User: The target is crocodilian CDGSH iron-sulfur domain-containing protein 3, mitochondrial isoform B.

Target sequence: MALHRPAALVALMSGRGARTLRGQIRKSSESSTPPAQPAIAAKHPYQVDLKAGKLYAWCACGHSKKQPFCDGSHKKATPGITPLRFKLDEPKTAWLCGCKHTQSPPYCDSTHKEEFIQKAELPKQP

Starting minibinder, the initial reference: PFPVKSPSDVMDALDAIQDYPDPAGALRLVDELRDAIRRNFRNDPDARDFGLEMADDVARVIAESS

Folding the sequences together gives this model.
Amino acid sequence: MALHRPAALVALMSGRGARTLRGQIRKSSESSTPPAQPAIAAKHPYQVDLKAGKLYAWCACGHSKKQPFCDGSHKKATPGITPLRFKLDEPKTAWLCGCKHTQSPPYCDSTHKEEFIQKAELPKQP
Amino acid sequence: PFPVKSPSDVMDALDAIQDYPDPAGALRLVDELRDAIRRNFRNDPDARDFGLEMADDVARVIAESS
């Protein structure tokens, strides 16, 4: 893959809005030094009932045995990926990302339906 | 005493503590969990530090909602 980049390629071509940046953020930089990519924990989202005022830690690394939530595995498997901590003001039933490649963490945005997710081999337990 | 053999045990304990009906009791349980984390993960500073960070976050949430 040719990696030279003309300056004009600043195009954040996908425009600004949060929705339009999701794909560009993933692709444009070629992730030249990023830590490990998240593991795909499941090819589907998890429906969970979230309580108001409770702190949750969504597993961003894909290695938790308590999906979709963190069990601390990220420290050894993917040191550069930490869980997303969040709390809600009101209770809600939500679909949390299981493939860990969502552009709207921790929530599913249907990225799991893409071929690179559906064709992936899921990790067996470490 | 908390059965904290792995980081997963810490997260399970914190989840249960947040469901505890008495905030003062929940905070005491967090303190007990912190001691167990320091003891059981003595040789795993990454797991210890993460467990303590999560315990601190949960304690703050409990105190703010009390």

Expert: Every structure and binding verdict here is computed rather than measured.

User: Rate the binder substitutions p.Met11His and p.Met54Tyr as positive, negative, or null for affinity.

Expert: Negative, by prediction. In helix 1, His11 trades methionine's contact with target Asp71 for contact with Lys66 and a hydrogen bond to Cys70's backbone. In helix 3, Tyr54 still touches target Arg85 and adds Leu55, but binder Glu53 loses its Arg85 salt bridge, possibly outweighing those gains.

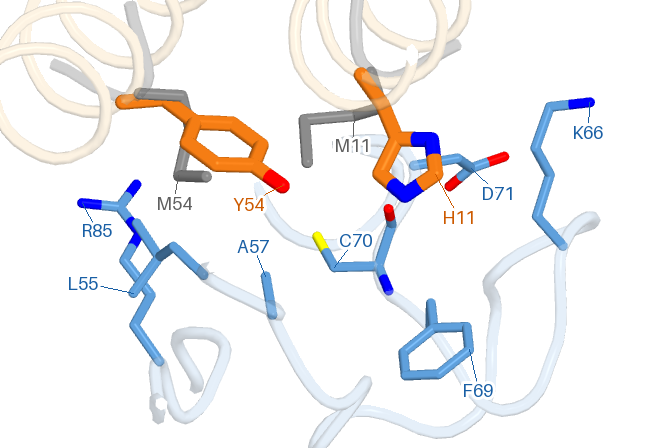
Binder p.Met11His and p.Met54Tyr, old side chains gray and new orange, with target Leu55, Lys66, Cys70 and Arg85 in blue. Throughout, dashed lines are the polar contacts of just the one model drawn; some don't hold up in repeat predictions, and the text doesn't count them.

User: Is binding enhanced by p.Val4Ile with p.Pro7Ile?

Expert: No, predicted binding is essentially unaltered, so neither is kept. Binder loop position 4 stays off the target, while isoleucine at 7 rests against target Gly72 as proline does.

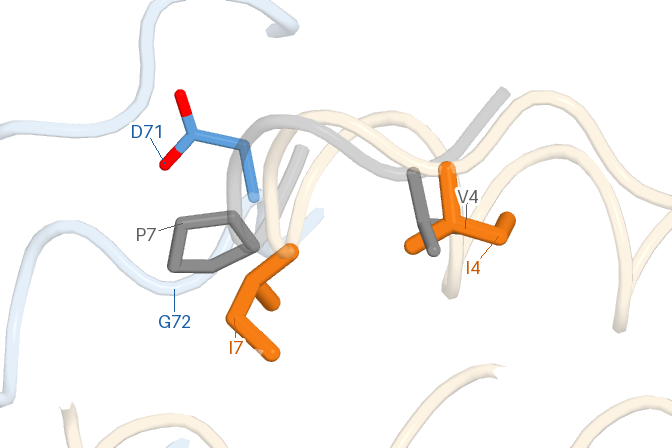
Binder p.Pro7Ile and p.Val4Ile, with target Asp71 and Gly72.

User: Give me a call on p.Glu53Arg with p.Val61Ile: keep, cut, or indifferent?

Expert: Cut; modelled binding worsens. Binder Arg53 replaces a salt bridge to target Arg85 with a probably repulsive positive charge. The larger Ile61 reaches target Leu55 as well as Lys87, but binder Phe50 loses target Lys75, and binder Glu64 its Lys87 bridge.

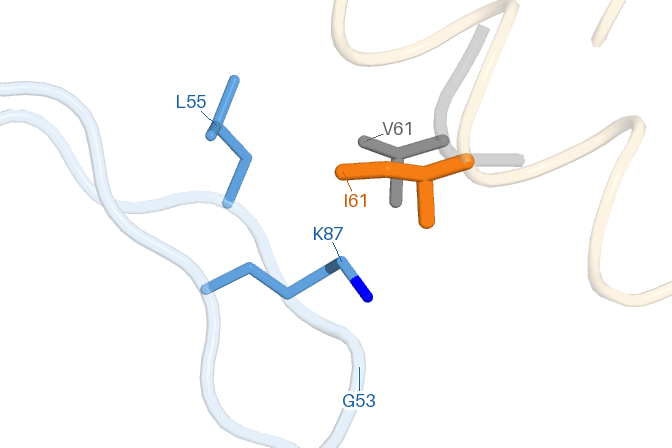
Binder p.Val61Ile, with target Leu55 and Lys87.

User: Does combining p.Met11Phe, p.Asp44Met, p.Asp46Gln and p.Phe50Leu outperform the reference?

Expert: No, it is predicted to underperform badly, with no dependable placement. In the reference, binder Met11, Asp44 and Asp46 meet target Asp71, Lys76 and Lys75 respectively, while Phe50 nestles against target Cys70, His74, Lys75 and Pro83. Losing that ring or Asp44's charge could be costly.

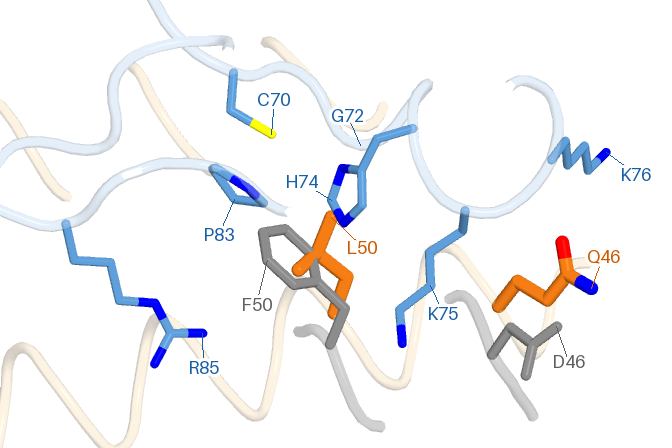
Binder p.Phe50Leu and p.Asp46Gln, with target Cys70, His74, Lys75 and Pro83.

User: Would p.Pro7Ile, p.Ser8Asn, p.Asp15Ala and p.Gln18Met be worth keeping?

Expert: No, predicted binding declines steeply, and the binder's position becomes uncertain. Alanine cannot reproduce binder Asp15's salt bridge to target Lys54, nor can methionine's side chain donate Gln18's hydrogen bond to the target's Leu55 backbone. Both losses may contribute.

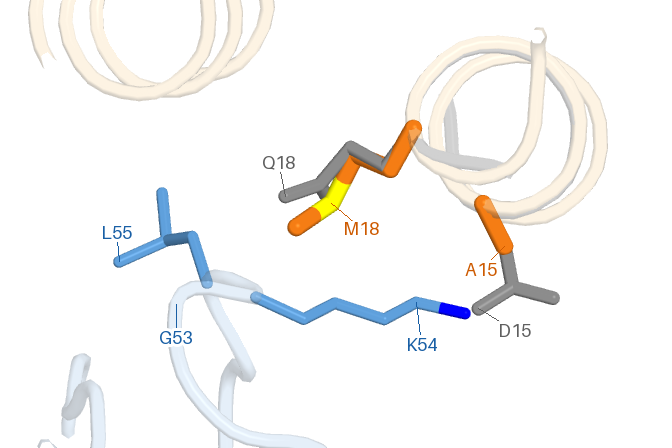
Binder p.Gln18Met and p.Asp15Ala overlaid on the reference pose, with target Lys54 and Leu55.

User: Is binding impaired by p.Ser8Asp, p.Met11Ala, p.Asp12Ser and p.Glu53Asp?

Expert: Yes, severely, in a prediction that yields no reliable complex. Binder Asp8 would put negative charge beside target Asp71, where Ala11 offers less packing. Ser12 also gives up the charge paired with target Lys66, and Asp53 shortens the reach toward target Arg85.

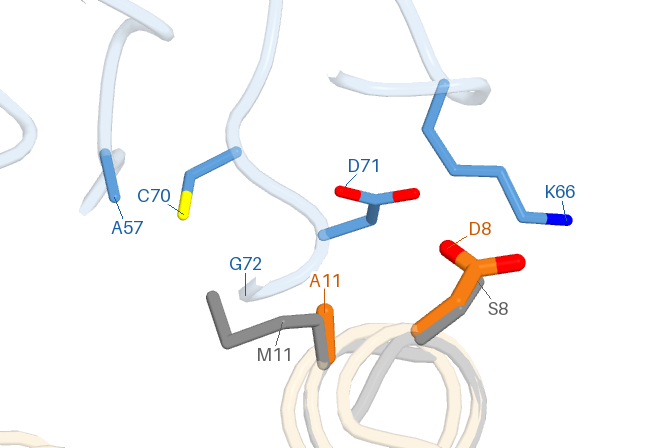
Binder p.Ser8Asp and p.Met11Ala overlaid on the reference pose, with target Lys66 and Asp71.

User: Rate p.Val4Leu, p.Lys5Pro, p.Ser6Thr and p.Asp35Arg for affinity.

Expert: Null is the expectation, so the reference stands. These loop and helix 2 positions have no lasting target contact before or after. Binder Ser8 gains contact with target Lys66, while binder Pro7 and Glu64 release target Gly72 and Lys87.

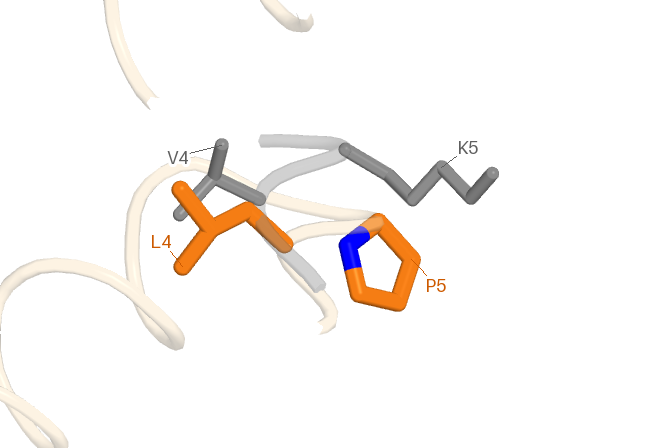
Binder p.Val4Leu and p.Lys5Pro, with no target residue in range.

User: Is binding enhanced by p.Asp15Gln with p.Gln18Val?

Expert: No, computed binding is greatly diminished, and the docking is unresolved. Binder Gln15 lacks the charge that pairs with target Lys54, and valine's side chain cannot hydrogen-bond to target Leu55. This helix 1 patch appears important, though the two effects are inseparable here.

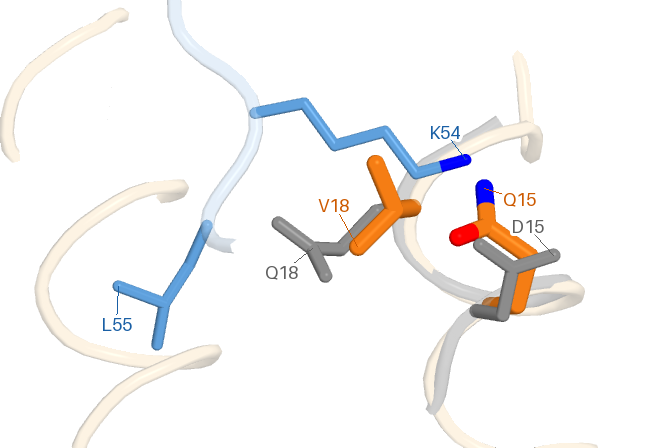
Binder p.Gln18Val and p.Asp15Gln overlaid on the reference pose, with target Lys54 and Leu55.

User: Keep, cut, or indifferent on p.Pro7Arg, p.Asp19Tyr, p.Phe50Ser and p.Asp57Ala?

Expert: Cut; predicted binding worsens sharply, leaving new contacts unknown. The binder sheds Phe50's broad packing surface, Asp19's bridges to target Lys51 and Lys54, and Asp57's bridge to target Arg85. Removing acids probably suits this basic surface poorly.

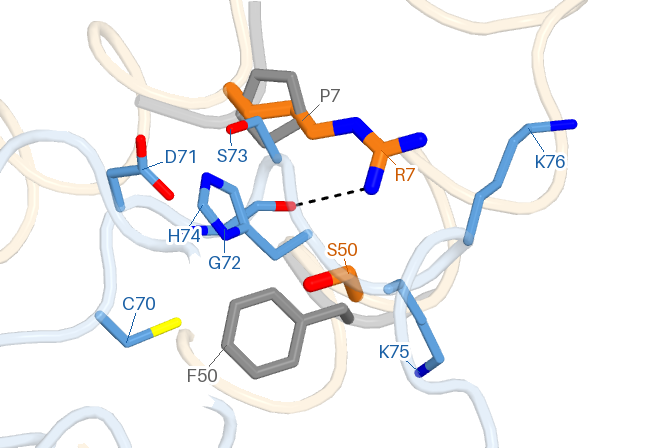
Binder p.Phe50Ser and p.Pro7Arg, with target Cys70, Gly72, His74 and Lys75.

User: Does combining p.Pro7Ile, p.Ala13Arg, p.Gln18Met and p.Pro45Glu outperform the reference?

Expert: No, it falls far short in the prediction and finds no convincing position. Binder Ile7 is tolerated in round two, and Ala13 and Pro45 make no steady contacts. Suspicion falls on losing Gln18's hydrogen bond to target Leu55, although effects on the binder's fold remain possible.

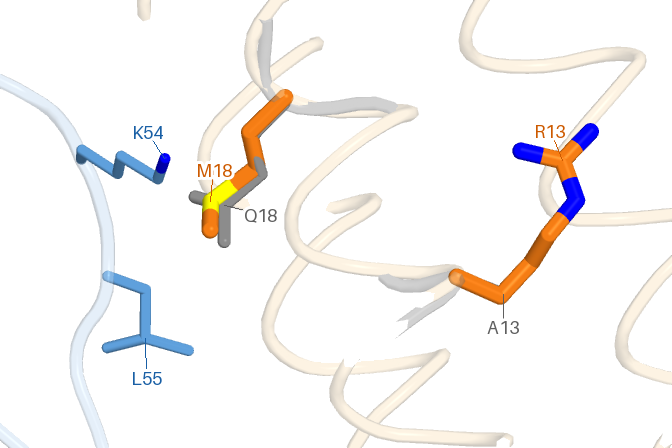
Binder p.Gln18Met and p.Ala13Arg overlaid on the reference pose, with target Lys54 and Leu55.

User: If p.Val4Leu and p.Ser6Thr were adopted, would they be worth keeping?

Expert: Not especially; modelled binding barely changes. Both loop positions stay outside the interface. Binder Phe50 loses target Lys75, and binder Glu64 again loses target Lys87, suggesting those contacts are dispensable.

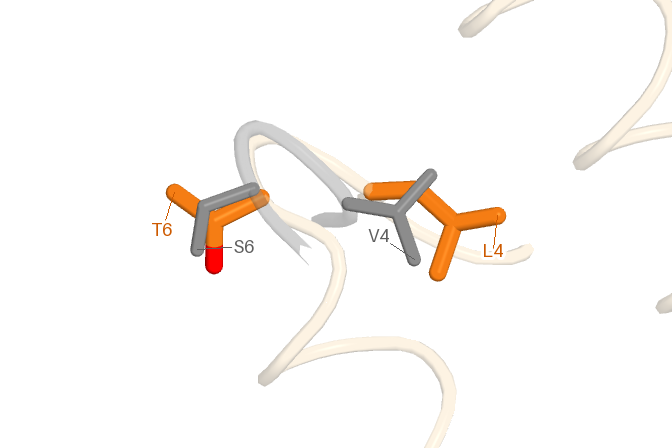
Binder p.Val4Leu and p.Ser6Thr, with no target residue nearby.

User: Is binding impaired by p.Ser8Asn with p.Asp57Glu?

Expert: Yes, predicted binding is impaired. Binder Asn8 touches target Lys66 and Asp71 but loses serine's backbone-to-backbone hydrogen bond with Asp71. Binder Glu57 retains target Leu55 yet drops the Arg85 bridge, so geometry seems to matter alongside charge.

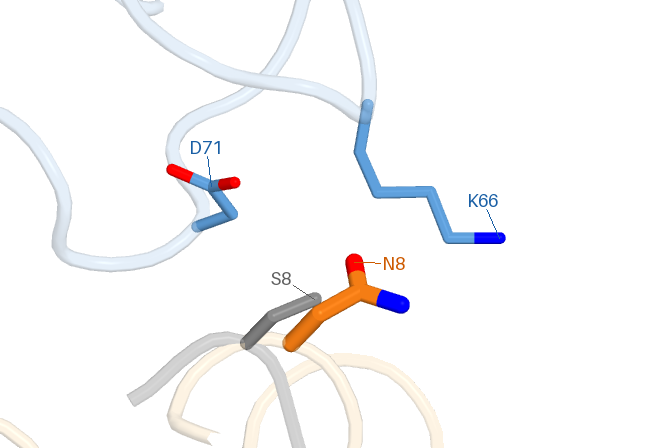
Binder p.Ser8Asn, with target Lys66 and Asp71.

User: Rate p.Val4Leu, p.Ser8Asp, p.Gln18Ala and p.Asn40His for affinity.

Expert: Strongly negative, as modelled, with no trustworthy arrangement. Binder positions 4 and 40 lie outside the reference interface. Likelier causes are Asp8 repelling target Asp71, and Ala18 forfeiting glutamine's hold on target Lys54 and Leu55.

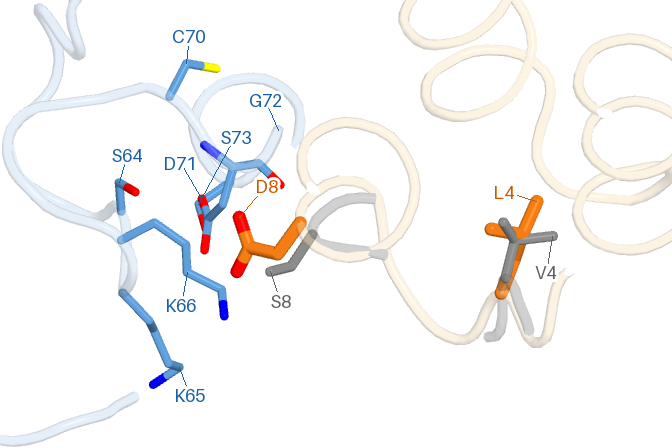
Binder p.Ser8Asp and p.Val4Leu overlaid on the reference pose, with target Lys66 and Asp71.

User: Is binding enhanced by p.Met11Val, p.Asp12Pro, p.Gln18Tyr and p.Met54Phe?

Expert: No, it is predicted to be much diminished, with the placement unclear. Proline removes the bridge to target Lys66 and may distort helix 1. Tyrosine probably cannot mimic binder Gln18's hydrogen bond, and the methionines lying against target Asp71 and Arg85 are gone too.

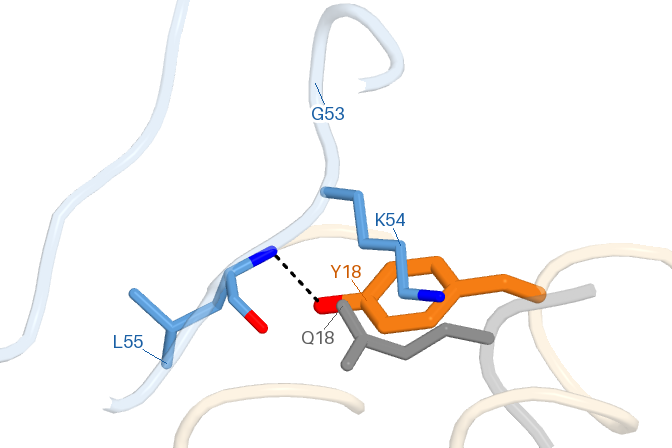
Binder p.Gln18Tyr, with target Gly53, Lys54 and Leu55.

User: Give me a call on p.Pro3Phe with p.Ser65Asn.

Expert: Keep; predicted binding improves, and this becomes the reference. At the end of helix 3, where serine has no steady partner, Asn65 hydrogen-bonds to target Gly53's backbone. The longer amide plausibly explains the gain, since loop position 3 stays off the target, but neither substitution is tested alone.

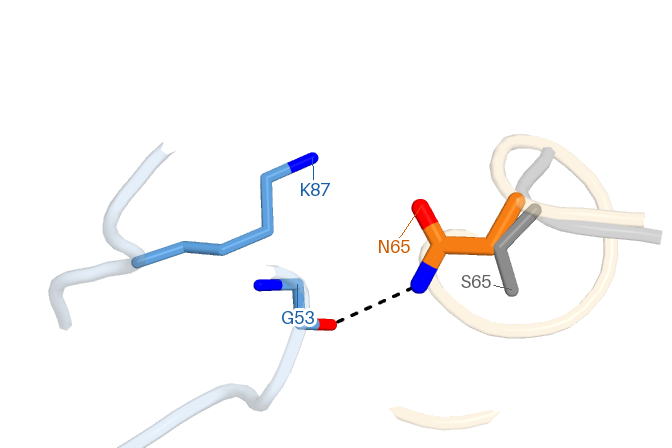
Binder p.Ser65Asn, with target Gly53 and Lys87.

User: Does adding p.Pro7Ala, p.Ser8Ala, p.Asn40Gln and p.Phe41Leu outperform that reference?

Expert: Yes, by a wide predicted margin, so all four join the reference. Binder Ala7 only grazes target Asp71 and Gly72, whereas proline sits against Gly72. Ala8 loses a hydrogen bond that serine makes to target Lys66 in the preceding reference, but packs against Asp71 and keeps their backbone bond. Binder Gln40 and Leu41, in helix 2, stay off the target, while Asp44 regains its bridge to target Lys76. Contacts hardly explain so large a gain; alanine may help by stabilizing helix 1.

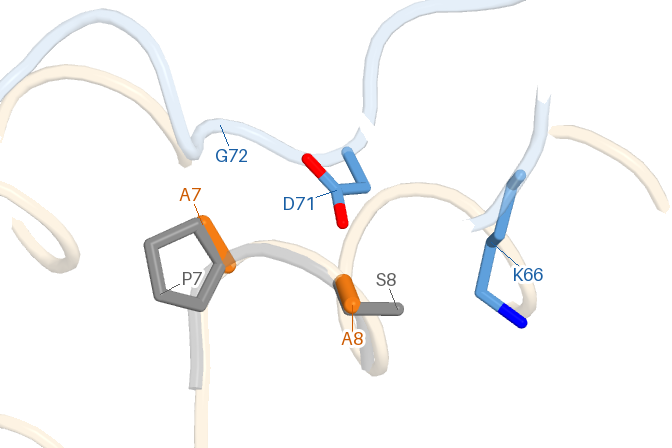
Binder p.Ser8Ala and p.Pro7Ala, with target Lys66, Asp71 and Gly72.

User: Would p.Met11Gln, p.Asp12His, p.Asp15Glu and p.Val58Leu be worth keeping?

Expert: No, expected binding declines drastically, and no clear complex emerges. Binder His12 lacks the negative charge for target Lys66, while Glu15 may overreach target Lys54. Met11's packing against target Asp71 and Val58's glancing contact with target Leu55 could also be disturbed.

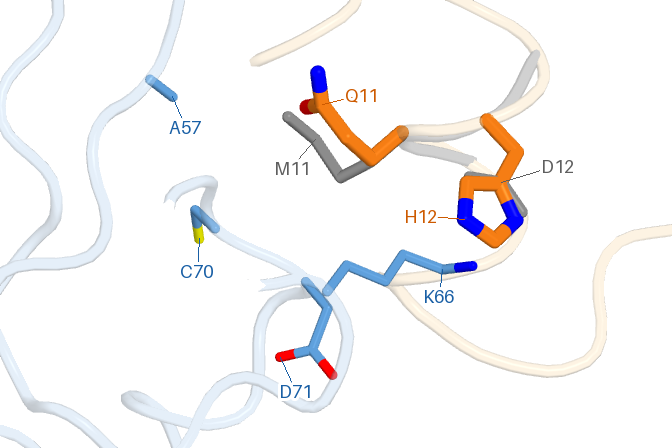
Binder p.Met11Gln and p.Asp12His overlaid on the reference pose, with target Lys66 and Asp71.

User: Is binding impaired by p.Ala7Asn, p.Asp46Gln, p.Phe50Asn and p.Asn65Gln?

Expert: Yes, heavily, according to a prediction that cannot place the binder reliably. Small, polar Asn50 is probably a poor replacement for the aromatic ring. Gln46 also removes the charge bridging to target Lys76, and the longer Gln65 may miss target Gly53.

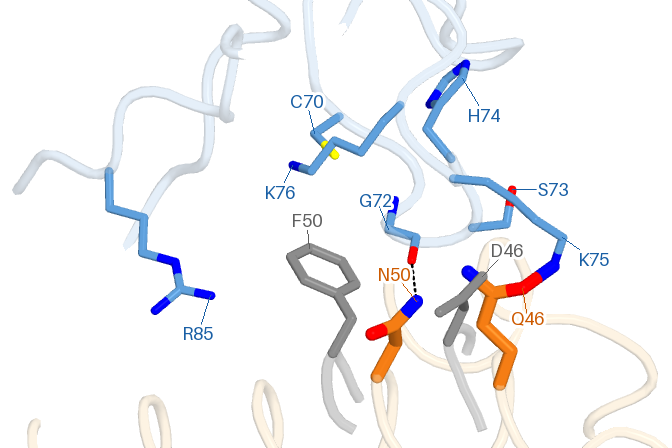
Binder p.Phe50Asn and p.Asp46Gln, with target Cys70, His74, Lys75 and Lys76.

User: Which design is best overall?

Expert: The one carrying p.Pro3Phe, p.Pro7Ala, p.Ser8Ala, p.Asn40Gln, p.Phe41Leu and p.Ser65Asn. It is predicted to bind far better than the start, with a confidently modelled interface.

Its sequence: PFFVKSAADVMDALDAIQDYPDPAGALRLVDELRDAIRRQLRNDPDARDFGLEMADDVARVIAENS

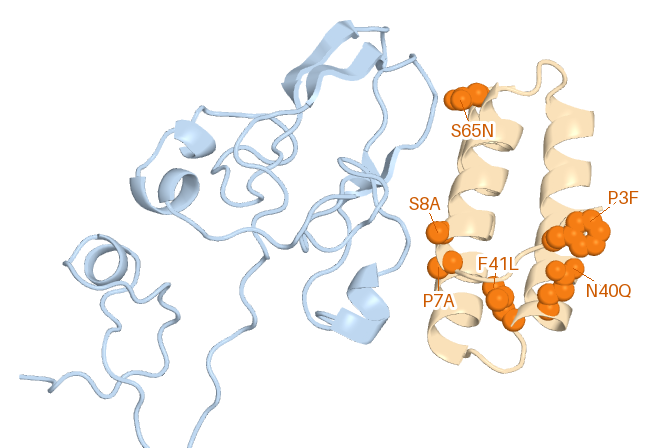
The final complex, target pale blue and binder pale orange, with substituted side chains as orange spheres.

User: What does this target want from a binder?

Expert: The predictions favor acids facing its basic residues: binder Asp12 at target Lys66, Asp15 and Asp19 around target Lys54 and Lys51, Asp44 and Asp46 at target Lys76, and Glu53 and Asp57 at target Arg85. They also favor aromatic Phe50 against target Cys70, His74 and Pro83, with Met11 and a small residue at 8 beside target Asp71. The binder amides Gln18 and Asn65 supply hydrogen bonds to the target's backbone.

They disfavor stripping or resizing those acids, replacing Phe50 or Gln18, and placing like charges beside target Asp71 or Arg85. Because every round combines substitutions, each single-position preference remains an inference.